Nanobody variants against a Shewanella GCN5-like N-acetyltransferase

Target: MIRKATKADASTVWQIRSQAILRTCSSHYSQEIVSNWSSVPMPDGFADVLVHHGALVFEVQNQLLGFGFVDIEQCRLEALFVSPDCVGKGYGRLIASELLLVAKHAGVKLLTLSSSLNAVKFYQGLGFEAKEETLWVHPLGFEITSVLMAKQLS

Starting nanobody, numbered sequentially along the chain: QVQLQESGGGLVQPGGSLRLSCAASGRNLSAYYVSWFRQAPGKEREFVATADWGGGPPFYADSVQGRFTVSRDNAKNTVYLQMNSLKPEDTAVYYCAIFRLWSSTPEPSYWGQGTQVTVSS

All structures and outcomes here are model predictions, untested by experiment.

Q: The binder takes threonine in place of Trp53 (CDR2), and in CDR3 proline in place of Leu101, asparagine in place of Ser104 and valine in place of Thr105. On the target, Trp53 touches Pro41, Leu101 contacts Arg17 and Pro43, Ser104 makes only glancing contacts, and Thr105 hydrogen-bonds to Ser114. Would I regret ordering this variant?

A: No, predicted binding improves, and it becomes the parent. Asn104 hydrogen-bonds to target Tyr123 and the backbones of Glu78 and Leu80, while Val105 nestles against Ser114 through Ser116 and Trp136. Pro101 adds target Trp14; Thr53 contributes little contact. The new hydrogen bonds plausibly help, but no mutation is isolated.

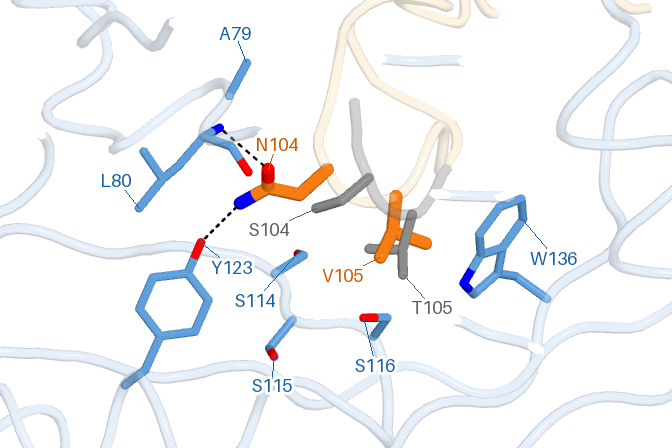
Asparagine at 104 and valine at 105 near target Leu80, Tyr123 and Trp136, with old side chains gray, new ones orange and target residues blue. Throughout, dashed lines are the polar contacts of just the one model drawn; the text goes by what most predictions agree on, which may be fewer bonds.

Q: In CDR2, leucine goes in place of Asp52 and serine in place of Gly54, neither of which steadily touches the target. How should this variant rank against the parent?

A: Above it in predicted binding, so both mutations carry forward. Ser54 only brushes target Asp44, and Leu52 makes no lasting contact, so their contacts do not explain the gain.

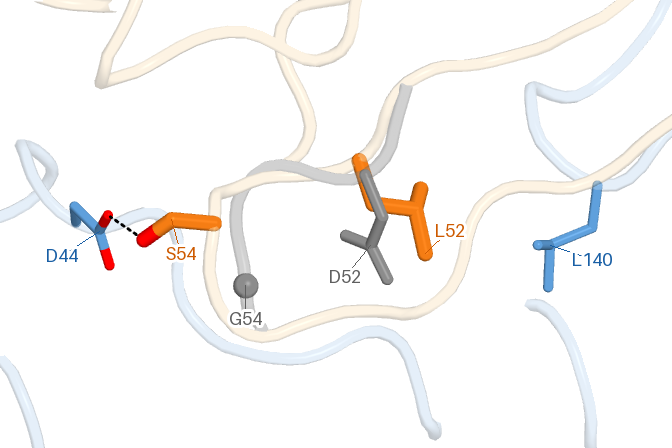
Leucine at 52 and serine at 54 near target Asp44 and Leu140, with the old binder overlaid on the new pose.

Q: Glutamate goes in place of Phe99 (CDR3), which lies against target Val137, His138 and Pro139. Is my colleague right to expect poorer binding?

A: Yes, predicted binding is far poorer. Glu99 hydrogen-bonds to target His138 but gives up Val137 and Pro139. A charge probably suits this largely nonpolar patch much less than a ring does.

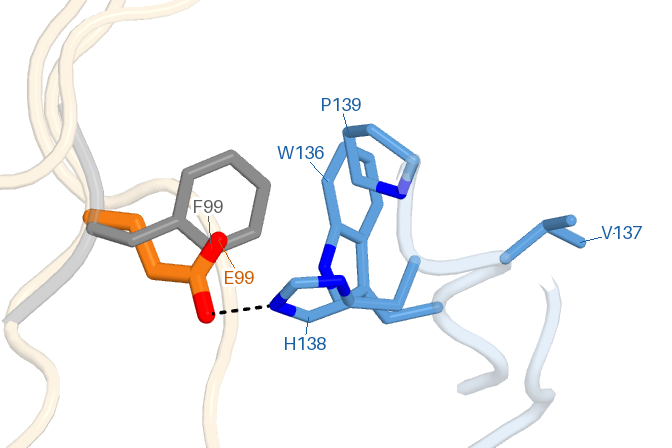
Glutamate at 99 beside target Trp136 through Pro139.

Q: Aspartate goes in place of Asn104, which hydrogen-bonds to target Glu78, Leu80 and Tyr123, and threonine in place of Val105, which touches target Trp37, Ser114 and Trp136. Is this variant predicted to bind less well?

A: Yes, less well. Asp104 rests against target Trp37 and Phe81 without those hydrogen bonds. Thr105 bonds to the target's Ser114 backbone but leaves both tryptophans. Aspartate lacks asparagine's side-chain donor, which may matter, though either mutation could be responsible.

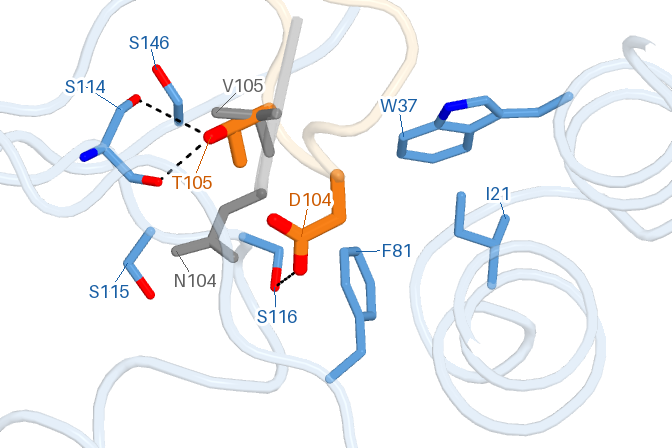
Aspartate at 104 and threonine at 105 near target Trp37, Phe81 and Ser114.

Q: Glycine goes in place of Phe59 (CDR2), which touches target Leu140, and glutamine in place of Arg100 (CDR3), which salt-bridges to target Glu78 near the like-charged Arg76. What is the expected outcome?

A: Likely impaired binding. Gly59 loses contact, and Gln100 touches target Glu78 without a salt bridge. Easing the repulsion apparently cannot offset these combined losses.

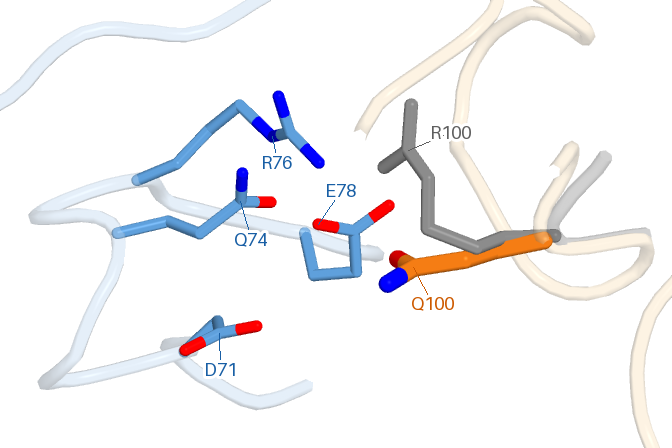
Glutamine at 100 near target Arg76 and Glu78.

Q: Tyrosine goes in place of Ala31 (CDR1), which rests on target Gly45. Would I regret ordering it?

A: Not really; predicted binding is about unchanged, and the parent stays. Tyr31 keeps that contact and hydrogen-bonds to target Asp48. There seems to be room here, but little reward for filling it.

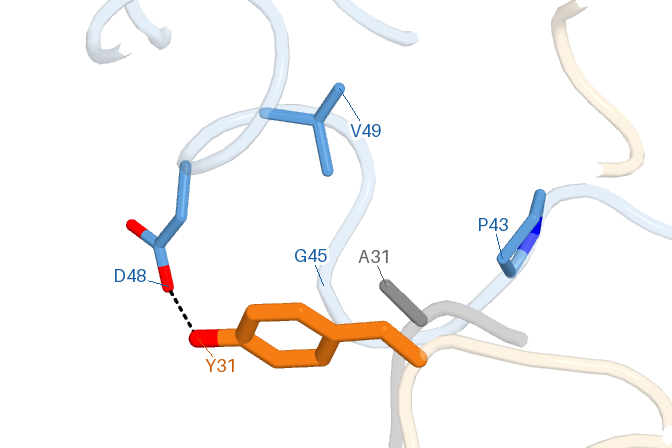
Tyrosine at 31 near target Gly45 and Asp48.

Q: Methionine goes in place of Ala31, beside target Gly45, and phenylalanine in place of Pro108 (CDR3), which touches target Trp136. Where should this variant rank?

A: Far below the parent in predicted binding. Met31 only grazes the target. Phe108 reaches target Val137 through Pro139, and both it and binder Val105 lose Trp136. Since position 31 tolerates tyrosine, losing the proline is the likelier cause, though unproven.

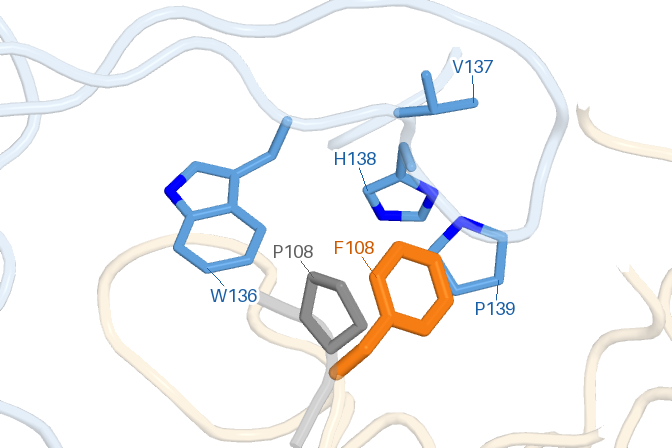
Phenylalanine at 108 beside target Trp136 through Pro139.

Q: Tyrosine goes in place of Ser30 (CDR1), which skims target Asp44, and phenylalanine in place of Glu107 (CDR3), which hydrogen-bonds to target Ser114 and Ser146 and touches Trp136. Is my colleague right to expect poorer binding?

A: No, predicted binding is comparable, and the parent stays. Tyr30 hydrogen-bonds to target Asp48, while Phe107 lies against Ser114 and Trp136. These contacts may offset the lost hydrogen bonds.

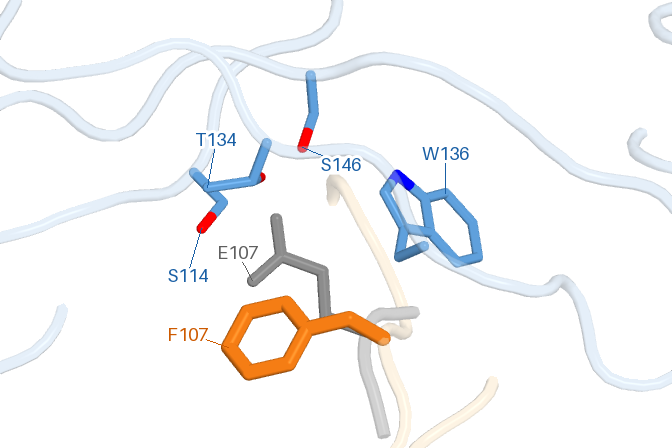
Phenylalanine at 107 near target Ser114, Trp136 and Ser146.

Q: Phenylalanine goes in place of Pro101, which touches target Trp14 and Pro43 and bonds through its backbone to Arg17. Is this variant predicted to bind less well?

A: Yes. Phe101 keeps the backbone bond but turns toward target Val40, His138 and Pro139, while binder Tyr33 loses Pro139. The bulky ring may crowd its neighbors.

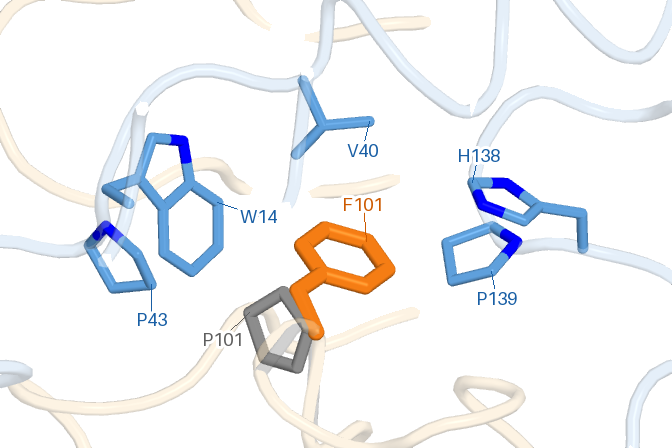
Phenylalanine at 101 among target Trp14, Val40, Pro43 and Pro139.

Q: Glycine goes in place of Phe59, on target Leu140, and glutamate in place of Pro106 (CDR3), which touches target Trp37 and Trp136. What outcome is expected?

A: Likely weaker binding. Glu106 gains a salt bridge to target Arg17 and a hydrogen bond to His138, but leaves the tryptophans, and Gly59 loses contact. The polar gains apparently fail to repay the lost nonpolar packing.

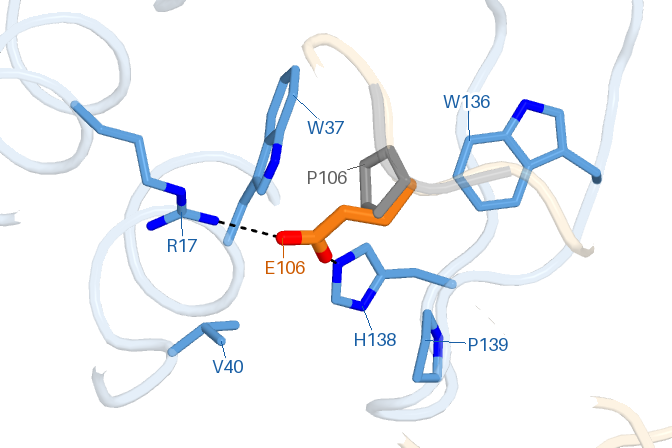
Glutamate at 106 near target Arg17, Trp37, Trp136 and His138.

Q: Arginine goes in place of both Ala31 and Pro108, lysine in place of Ser103 and isoleucine in place of Tyr110 (both CDR3). On the target, Ala31 touches Gly45, Pro108 touches Trp136, Ser103 hydrogen-bonds to Glu78, and Tyr110 touches Gln74. Would I regret ordering this?

A: Probably; predicted binding is much worse. Lys103 salt-bridges to target Glu78 and Arg31 reaches Asp48, but Arg108 and Ile110 lose contact. Removing Pro108 is again a suspect, though blame cannot be assigned.

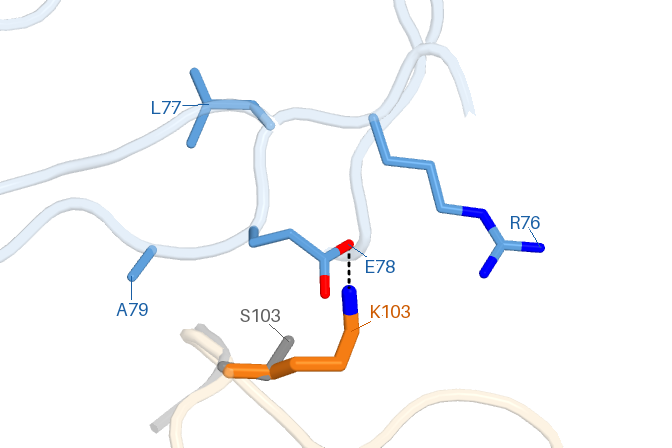
Lysine at 103 beside target Arg76 through Ala79.

Q: Threonine goes in place of both Asn28 (CDR1) and Val105, glutamate in place of Phe99, and alanine in place of Ser109 (CDR3). Asn28 and Ser109 lack steady contacts, Phe99 covers target Val137 through Pro139, and Val105 touches target Trp37 and Trp136. How should this variant rank?

A: Far below the parent in predicted binding. The pose shifts: Glu99 scarcely reaches target Pro139, Thr105 moves to Arg76, and Ala109's backbone bonds to Gln74. Thr28 stays clear. Glu99, very damaging alone, could account for this.

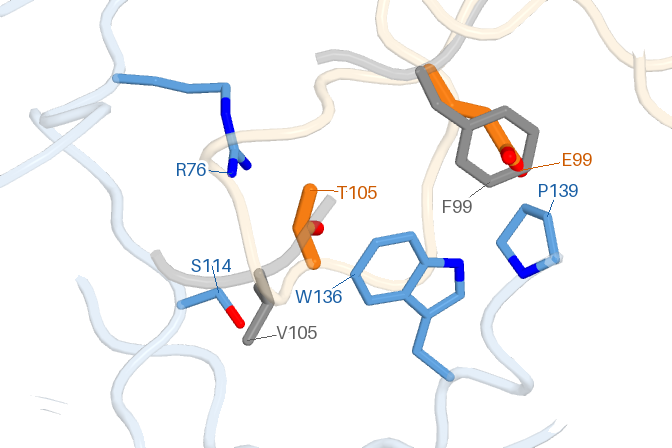
Glutamate at 99 and threonine at 105 near target Arg76, Trp136 and Pro139, with the old binder overlaid on the new pose.

Q: Aspartate goes in place of Tyr33 (CDR1), which touches target Val40 and Pro139 and hydrogen-bonds to the Pro41 backbone, and tryptophan in place of Phe59, on target Leu140. Is my colleague right to expect poorer binding?

A: Yes, according to the prediction. Trp59 adds a hydrogen bond to the target's Leu140 backbone, but Asp33 retains only Pro139. Losing the tyrosine may outweigh that gain, though neither mutation is tested alone.

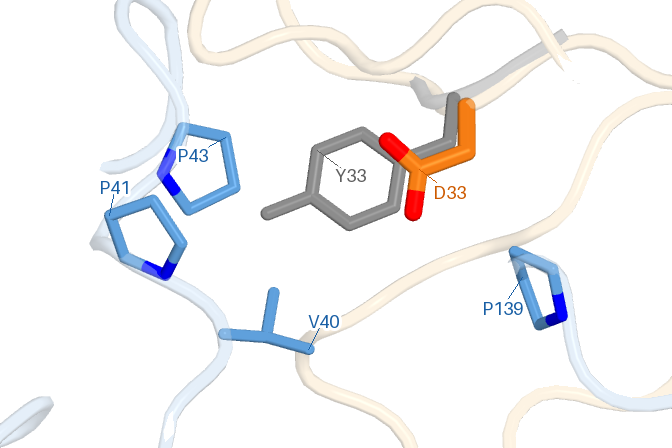
Aspartate at 33 near target Val40, Pro41 and Pro139.

Q: Alanine alone goes in place of Ser109, which has no lasting target contact. Is this variant predicted to bind less well?

A: No, better, and it becomes the parent. Ala109 also stays clear of the target, while binder Phe99 trades target Val137 and His138 for Trp136. The contacts offer no clear explanation; an effect on loop shape is possible.

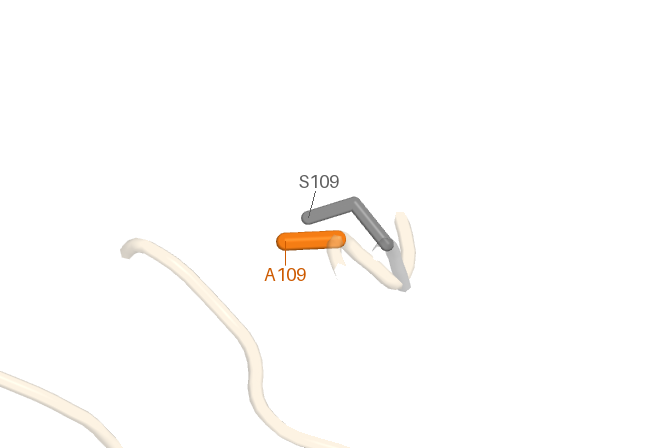
Alanine at 109, with no target residue close enough to be drawn.

Q: Alanine goes in place of Ser30, now sharing a backbone hydrogen bond with target Asp44, and methionine in place of Phe59, on target Leu140. What outcome is expected?

A: Likely impaired binding. Met59 still touches target Leu140, but Ala30 and binder Ser54 both lose backbone bonds to Asp44. Those losses or the missing ring could be responsible.

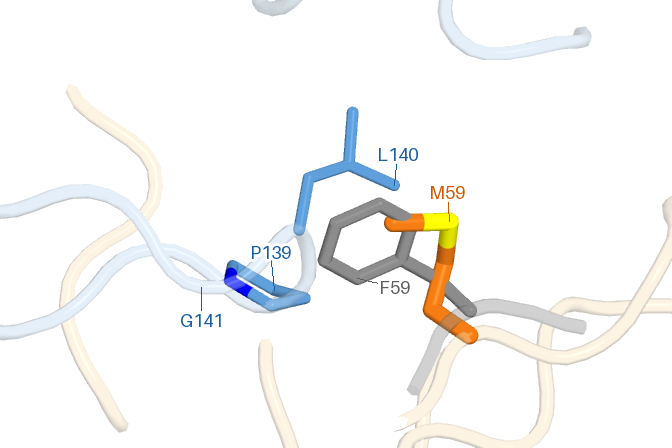
Methionine at 59 near target Pro139, Leu140 and Gly141.

The best design, predicted to bind far better than the start, carries Leu52, Thr53, Ser54, Pro101, Asn104, Val105 and Ala109: QVQLQESGGGLVQPGGSLRLSCAASGRNLSAYYVSWFRQAPGKEREFVATALTSGGPPFYADSVQGRFTVSRDNAKNTVYLQMNSLKPEDTAVYYCAIFRPWSNVPEPAYWGQGTQVTVSS

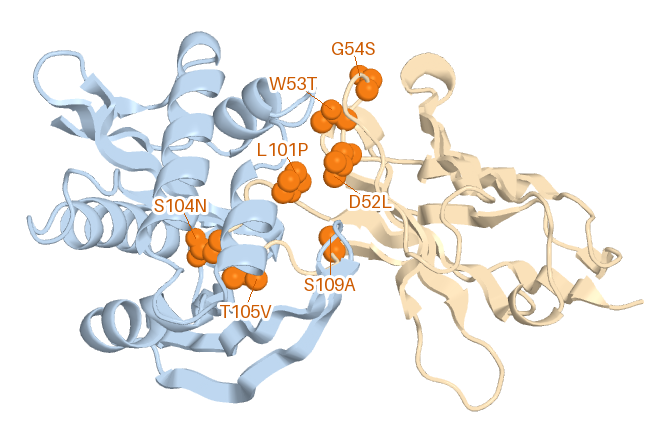
The final complex, with the target pale blue, the binder pale orange and side chains that differ from the start as orange spheres.

The predictions favor nonpolar packing around the target's Trp136 through Leu140: aromatic rings at binder positions 33, 59 and 99, and compact Val105, Pro106 and Pro108. They also favor proline at 101 and a polar anchor around target Glu78, supplied by Arg100, Ser103 and Asn104. Binder Trp102, never varied, packs against target Phe46, Val49 and Phe69. Alanine is preferred to serine at 109, while 31 tolerates tyrosine without gain.

The clearest things to avoid are glutamate at 99 and phenylalanine at 101, since most other preferences rest on combined mutations. More broadly, the predictions discourage trading established packing for a new salt bridge or hydrogen bond.